# Shaping a minibinder for 2-phospho-L-lactate guanylyltransferase

The starting design is an 85-residue minibinder that rests its second and third helices against 2-phospho-L-lactate guanylyltransferase from Methanopyri. Helix 2 runs from the target's acidic E93 and D94, past L157 and F160, to R113 and E167. Helix 3 covers the target's L174 and L175.

Target sequence: MRFVVPFADRGDRKTRLSSCMDEETRERFALAMLRHVVRVLSKFGEVEVVTPDSSLSVPGTKVRRSDASLDELPLPDGEFGLVMSDLPLLSEEDVERALEGLKDADVVLCPSRRGGTSGVFVRKGVRFRPTFGGVSFPRNLRRAEKQGVEVAVVKSLGFFADVDEPEDLLDAALLGRREVAKIARSVVEV

Starting binder: MTPEEIAAEVDRLIGILKTDPAKARETAKALLTYSNMIIRGLNSRRRMLETGEFPGLTEEEAKRHMKLYRKAERKLAKALWDWNN

Structure prediction before any mutation:
């Protein structure tokens, strides 16, 4: 399995958290979540981080530098999983469920809490390009249906609980692990 | 949903979280959804009290909602913490 994990440039990371985290803390937190997601995905295949940040290095991954928007990311020709970096509660079980969905579907879509899309899994030989921003999950579902491909939806804790707004930090503080939890707890009392 | 209904659902889900390991992750997901609703409800009522403008509520209702929401949030946070730690 090949995974693509998009990651924002320096200075553009988790800007919606600016009310409760300074820029340095937002950078550390975004990197901590990225490392967590990479750790989980690496158990199932090779991980490529795609970012405009020319200075980024993530052990155990290939880093591809790209200025492309999320909607225009370079995607593998074969089977792949596109997974967001801001999933501090992502677990092996969440990924296993998505991969199981690919046994009976051409595309698996994993919605996030506010109607976004935190995971997109595409079967070998299927061409599908997701869209992002705003309430992207219904748009991706419609795209898959218009394309006539078989779609499965996997709703799970790890794909649901993205961290984008200050109230989301409580999730990482209560249920997160390692550095992600430490940083969240330094901002949110538990 | 009313704040009373939200509080009741939180209590029910906490019970499931504590007693049914097979449903625990899905129950946690539901509790996080209620936590977001509660936090947004608290922010809304706090803003009303700060501005003195109460669209759709009375001042007394806004204060009562805040008490219910705070209690529910503390209970769900403790339950999730105990489950994970």
């Amino acid at each position: 399995m090949r995974f693509v994990v998009p990651f924002a440039d320096r200075g553009d990371r988790k800007t919606r958290l600016s009310s409760c985290m300074d820029e340095e803390t937002r950078e550390r937190f975004a990197l901590a979540m990225l490392r967590h997601v990479v750790r989980v995905l690496s158990k199932f295949g090779e991980v490529e981080v795609v970012t405009p940040d020319s200075s980024l290095s993530v052990p155990g991954t290939k880093v591809r530098r790209s200025d492309a928007s999320l909607d225009e990311l370079p995607l593998p020709d074969g089977e792949f999983g596109l997974v967001m970096s801001d999933l501090p509660l992502l677990s092996e079980e969440d990924v296993e469920r998505a991969l199981e969905g690919l046994k009976d579907a051409d595309v698996v879509l994993c919605p996030s809490r506010r109607g976004g899309t935190s995971g997109v899994f595409v079967r070998k030989g299927v061409r599908f390009r997701p869209t992002f921003g705003g309430v992207s999950f219904p748009r991706n579902l419609r795209r898959a249906e218009k394309q006539g491909v078989e779609v499965a939806v996997v709703k799970s804790l790890g794909f649901f609980a993205d961290v984008d707004e200050p109230e989301d930090l409580l999730d990482a503080a209560l249920l997160g692990r390692r550095e992600v939890a430490k940083i969240a707890r330094s901002v949110v009392e538990v | 949903m009313t704040p009373e209904e939200i509080a009741a659902e939180v209590d029910r889900l906490i019970g499931i979280l504590k007693t049914d390991p097979a449903k625990a992750r899905e129950t946690a997901k539901a509790l996080l959804t209620y936590s977001n609703m509660i936090i947004r409800g608290l922010n809304s009522r706090r803003r009303m009290l700060e501005t003195g403008e109460f669209p759709g509520l009375t001042e007394e209702e806004a204060k009562r909602h805040m008490k219910l929401y705070r209690k529910a949030e503390r209970k769900l946070a403790k339950a999730l913490w105990d489950w994970n730690n």

All structures and binding outcomes here are computed, not measured. Each variant is made from the best design so far and compared with it.

## Polar contacts and the periphery

Binder R64, in helix 3, has no lasting contact with the target. What does R64K do?

Result: Predicted binding is essentially unchanged, and R64 stays. Lysine keeps the charge and likewise finds no steady partner.

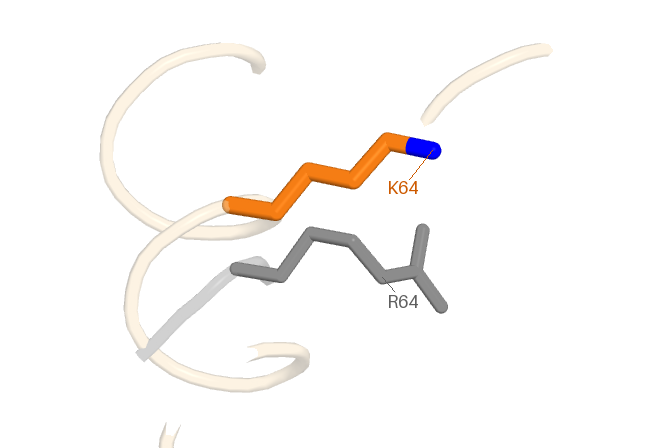
R64K, with the old side chain gray and the new one orange; target residues, blue in close-ups, are too distant to appear here. Dashes in these pictures mark polar contacts in a single prediction; the discussion ignores those that don't recur across predictions.

In helix 2, binder R40 forms a salt bridge with target E167 but sits near the similarly charged target R114. How does the charge reversal R40E fare?

Result: Computed binding goes down sharply, and the binder cannot be placed reliably. Trading attraction to E167 for repulsion probably outweighs any benefit near R114.

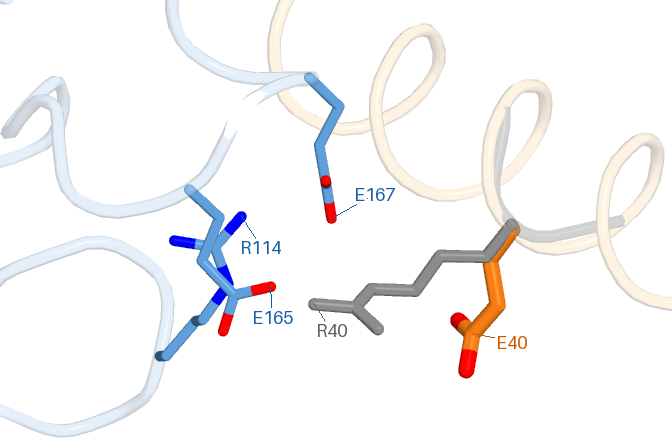
R40E overlaid on the earlier pose, with target R114, E165 and E167.

Binder R25, also in helix 2, hydrogen-bonds to target S91, pairs with target E93 and D94, and lies against target L157. What follows from R25G?

Result: The variant is far inferior by the score, with no dependable bound model. Glycine removes both charge and packing surface, and may also loosen the helix.

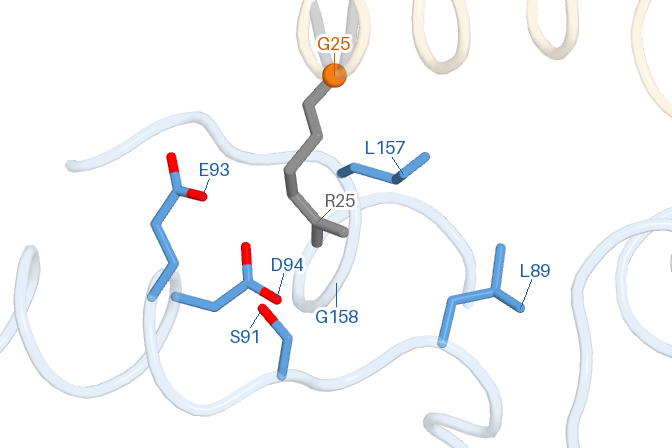
R25G overlaid on the earlier pose, with target S91, E93, D94 and L157.

## Around target L157, L174 and L175

At the end of helix 3, binder N84 hydrogen-bonds to the backbone of target L174 and touches target L175. What is the effect of N84T?

Result: Predicted binding is greatly reduced, and the binder's placement becomes uncertain. Threonine is polar too, but its shorter, branched side chain may not reach the same backbone.

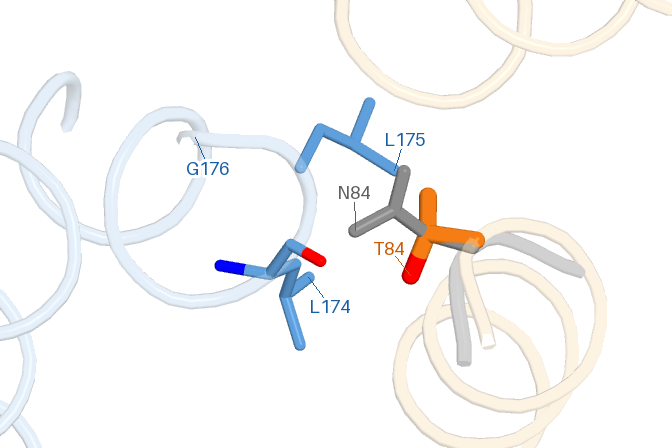
N84T overlaid on the earlier pose, with target L174, L175 and G176.

Binder L32, in helix 2, rests against target D171 and L175. How does L32A compare?

Result: It is predicted to weaken binding severely, and no convincing complex emerges. Alanine likely leaves a gap in the middle of the interface.

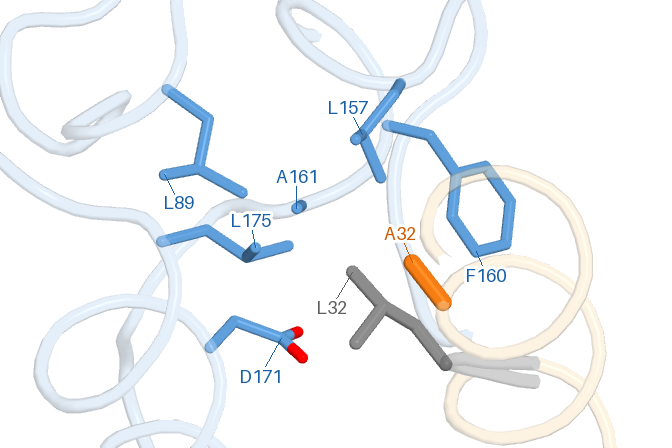
L32A among target L89, L157, D171 and L175.

Back at binder R25, the partner of target E93 and D94, what happens with R25P?

Result: Computed binding drops steeply, leaving no trustworthy arrangement. Proline cannot form the salt bridges and probably distorts helix 2 as well.

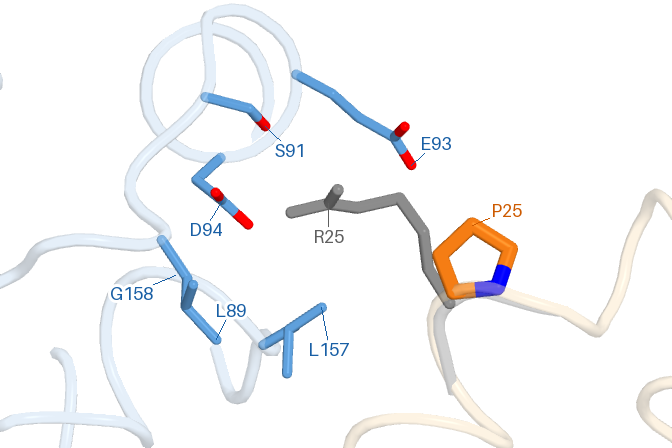
R25P overlaid on the earlier pose, beside target S91, E93, D94 and L157.

N84L replaces the binder's amide beside target L174 and L175 with a nonpolar group of similar size. Where does it rank?

Result: Far below the best design so far, with an unresolved binding mode. Since threonine also fares poorly, asparagine's particular shape and hydrogen bonding may matter here.

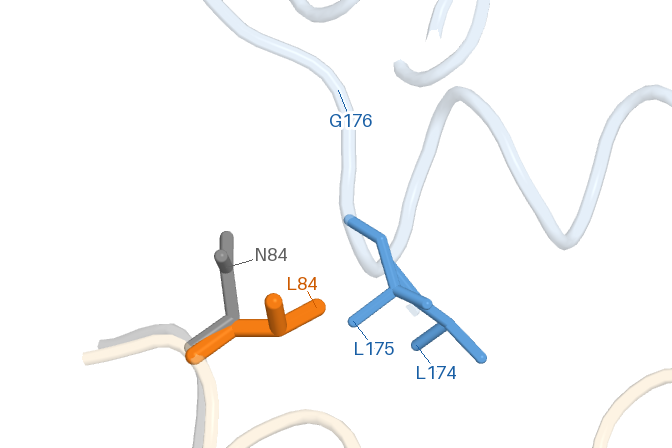
N84L overlaid on the earlier pose, beside target L174, L175 and G176.

## Along binder helix 2

Binder A28 only grazes target L157. What does the larger side chain of A28Y bring?

Result: Predicted binding is much reduced, and the complex cannot be modelled with confidence. There is probably too little room for an aromatic ring.

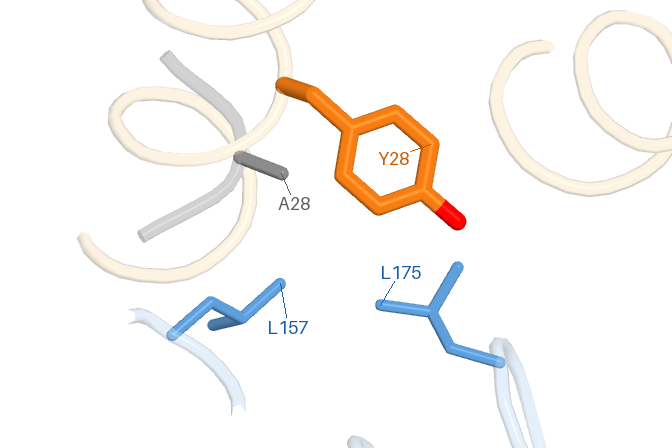
A28Y with target L157 and L175.

Binder N36 leans on target R113 and hydrogen-bonds to it. How does N36E perform?

Result: By the score it is greatly inferior, and no clear docking is found. Although glutamate could pair with arginine, the nearby target E167 and D168 may repel it.

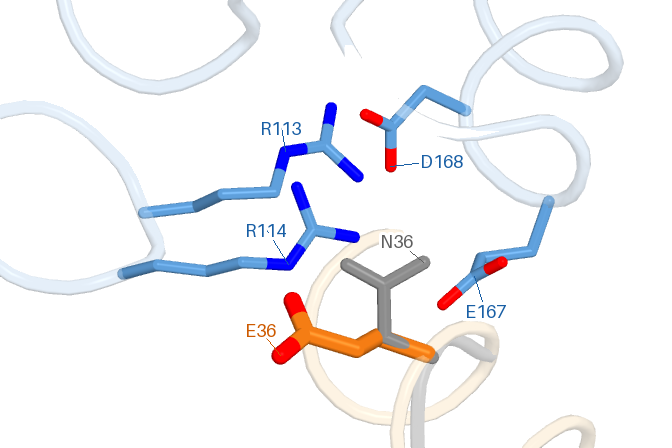
N36E overlaid on the earlier pose, with target R113, R114, E167 and D168.

Binder K29 lies across target K155, S156, L157 and F160. What does K29M change?

Result: Predicted binding is improved, and K29M is carried forward. Methionine touches the same residues, probably suiting the nonpolar L157 and F160 better while removing a positive charge near K155. Elsewhere, binder N36 gains a hydrogen bond to target R114, and binder E26 loses its salt bridge to target R97.

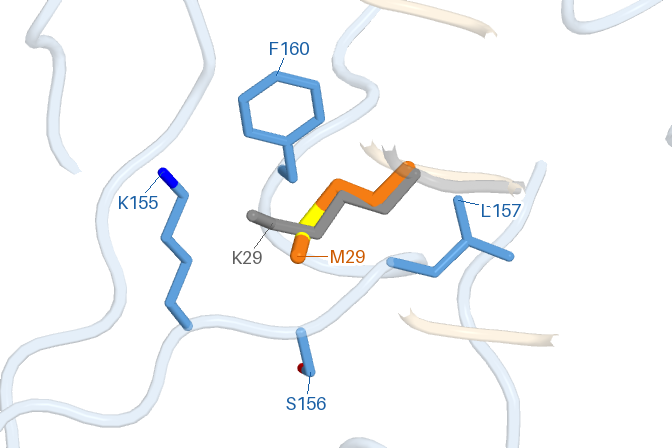
K29M against target K155, S156, L157 and F160.

## Facing the target helix from L170 to L175

Binder L80, in helix 3, contacts target L174 and L175. With M29 in place, what comes of L80Y?

Result: Computed binding goes far down, with no reliable bound structure. Tyrosine's rigid ring and hydroxyl presumably fit these leucines poorly.

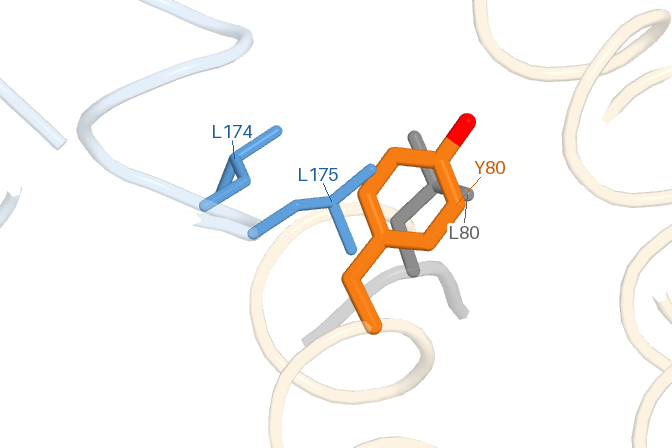
L80Y beside target L174 and L175.

L32F puts an aromatic ring where the binder's leucine meets target D171 and L175. How does it fare?

Result: The mutation is predicted to weaken binding greatly. F32 keeps those partners and adds target L89 and L157, while binder A28 settles against L157. However, packing is lost between binder N36 and target R113, and between binder L80 and target L175. The ring may gain its contacts by displacing its neighbours.

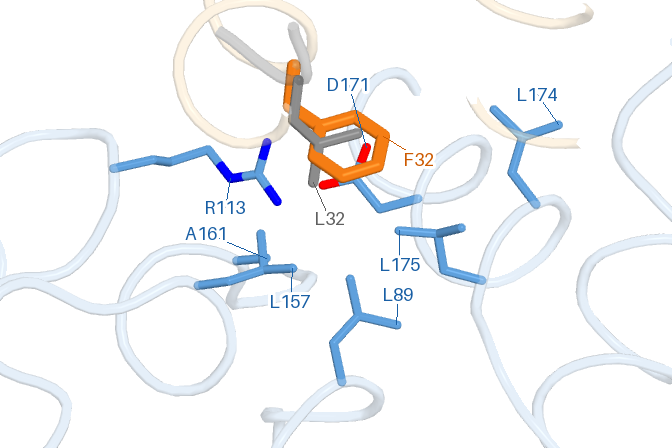
L32F among target L89, R113, L157, D171 and L175.

Binder E73, in helix 3, makes only glancing contact with target L170. What is the effect of E73L?

Result: Computed binding goes up, so K29M+E73L becomes the best design so far. L73 rests on target V190, and binder W83 now reaches target L157. Binder N36 loses its hold on target R113, and binder W81 leaves V190. Leucine probably suits this nonpolar edge better than a carboxylate does.

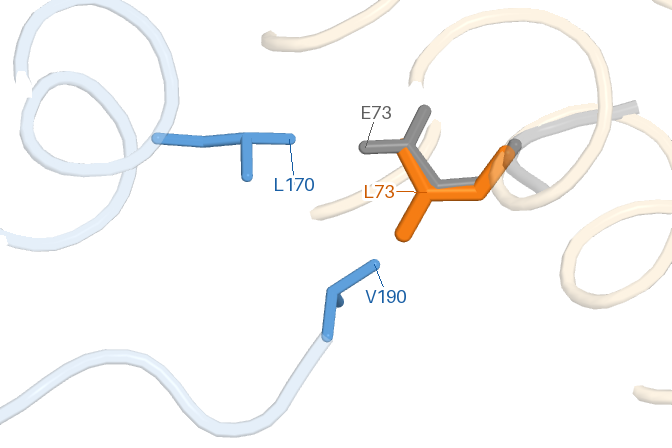
E73L with target L170 and V190.

Binder L32 touches both the acidic target D171 and the nonpolar target L175. What happens with L32R?

Result: Predicted binding is heavily reduced, and the binder has no well-defined position. Burying a long, charged side chain likely costs more than pairing with D171 could return.

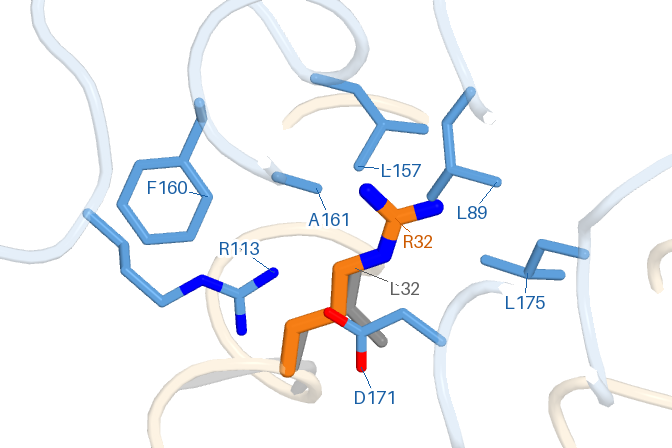
L32R overlaid on the earlier pose, with target L89, R113, D171 and L175.

Binder A77, in helix 3, sits against target L174. How does A77L compare?

Result: It is far inferior by the score. L77 meets target L170 instead. Binder R25 and N84 gain hydrogen bonds to the backbones of target L89 and L174, respectively, and binder W81 regains target V190. Meanwhile, binder N36, I39 and W83 lose their respective contacts with target R114, E167 and L157. The added bulk seems to shift the whole interface.

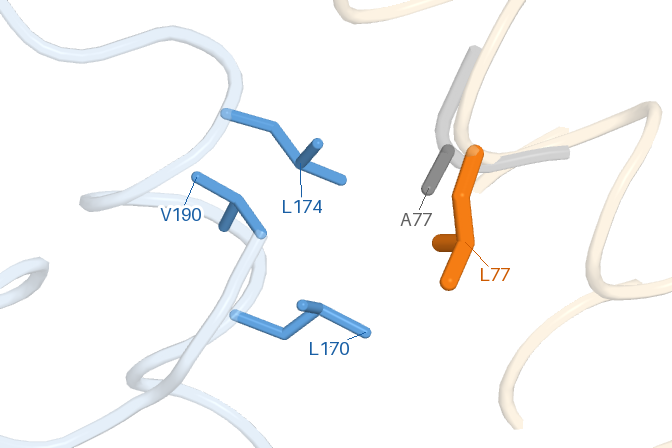
A77L with target L170, L174 and V190.

## The acidic patch at target E93 and D94

Binder R25 still engages target S91, E93, D94 and L157. What does R25K do?

Result: Predicted binding is about the same, so R25 stays. Lysine keeps the E93 salt bridge and the L157 contact, but not the links to S91 and D94. Binder L73 picks up target L170, while binder L80 loses target L175. Set beside glycine and proline, this suggests that a long, positive, helix-friendly side chain matters more than arginine's exact bonds.

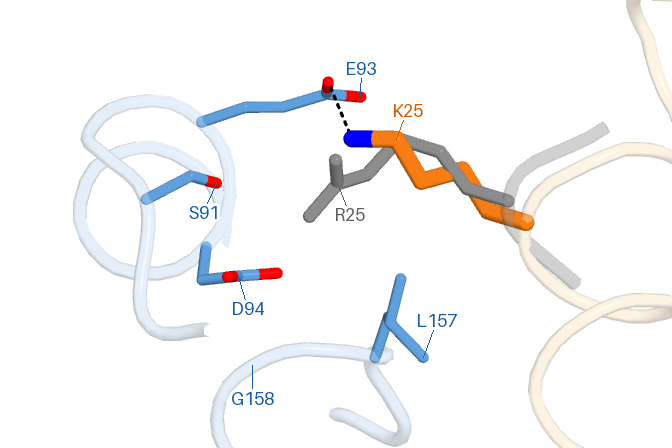
R25K with target S91, E93, D94 and L157.

## What this target wants

The best design overall is K29M+E73L. Its predicted binding is far better than that of the start, and its interface is modelled with confidence.

Final binder: MTPEEIAAEVDRLIGILKTDPAKARETAMALLTYSNMIIRGLNSRRRMLETGEFPGLTEEEAKRHMKLYRKALRKLAKALWDWNN

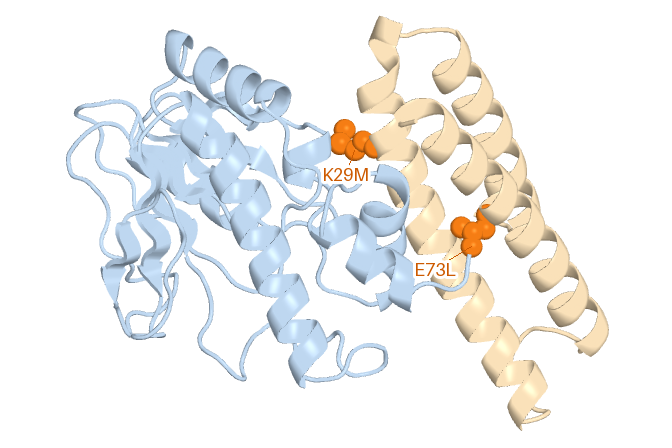
The final complex, with the target pale blue, the binder pale orange and the K29M and E73L side chains as orange spheres.

The predictions favor a closely fitted nonpolar face. Binder M29 covers target L157 and F160, and binder L73 meets target V190, both outranking the charged residues they replace. Binder L32, A77, L80, W81 and W83 surround target L174 and L175, although the tryptophans are untested by mutation. Size appears critical on this face of the binder: leucine is preferred at 32 over alanine, phenylalanine or arginine, leucine at 80 over tyrosine, and alanine at 28 and 77 over the bulkier residues tried.

Around that core, the predictions favor arginine or lysine at binder position 25 for the target's acidic patch, and arginine at 40 for target E167. Asparagine is preferred at binder position 36, where it hydrogen-bonds to target R114 and the E167 backbone, and at 84, although the final model shows N84 only touching target L175. The binder residues they disfavor here are glycine or proline at 25, glutamate at 36 or 40, and threonine or leucine at 84.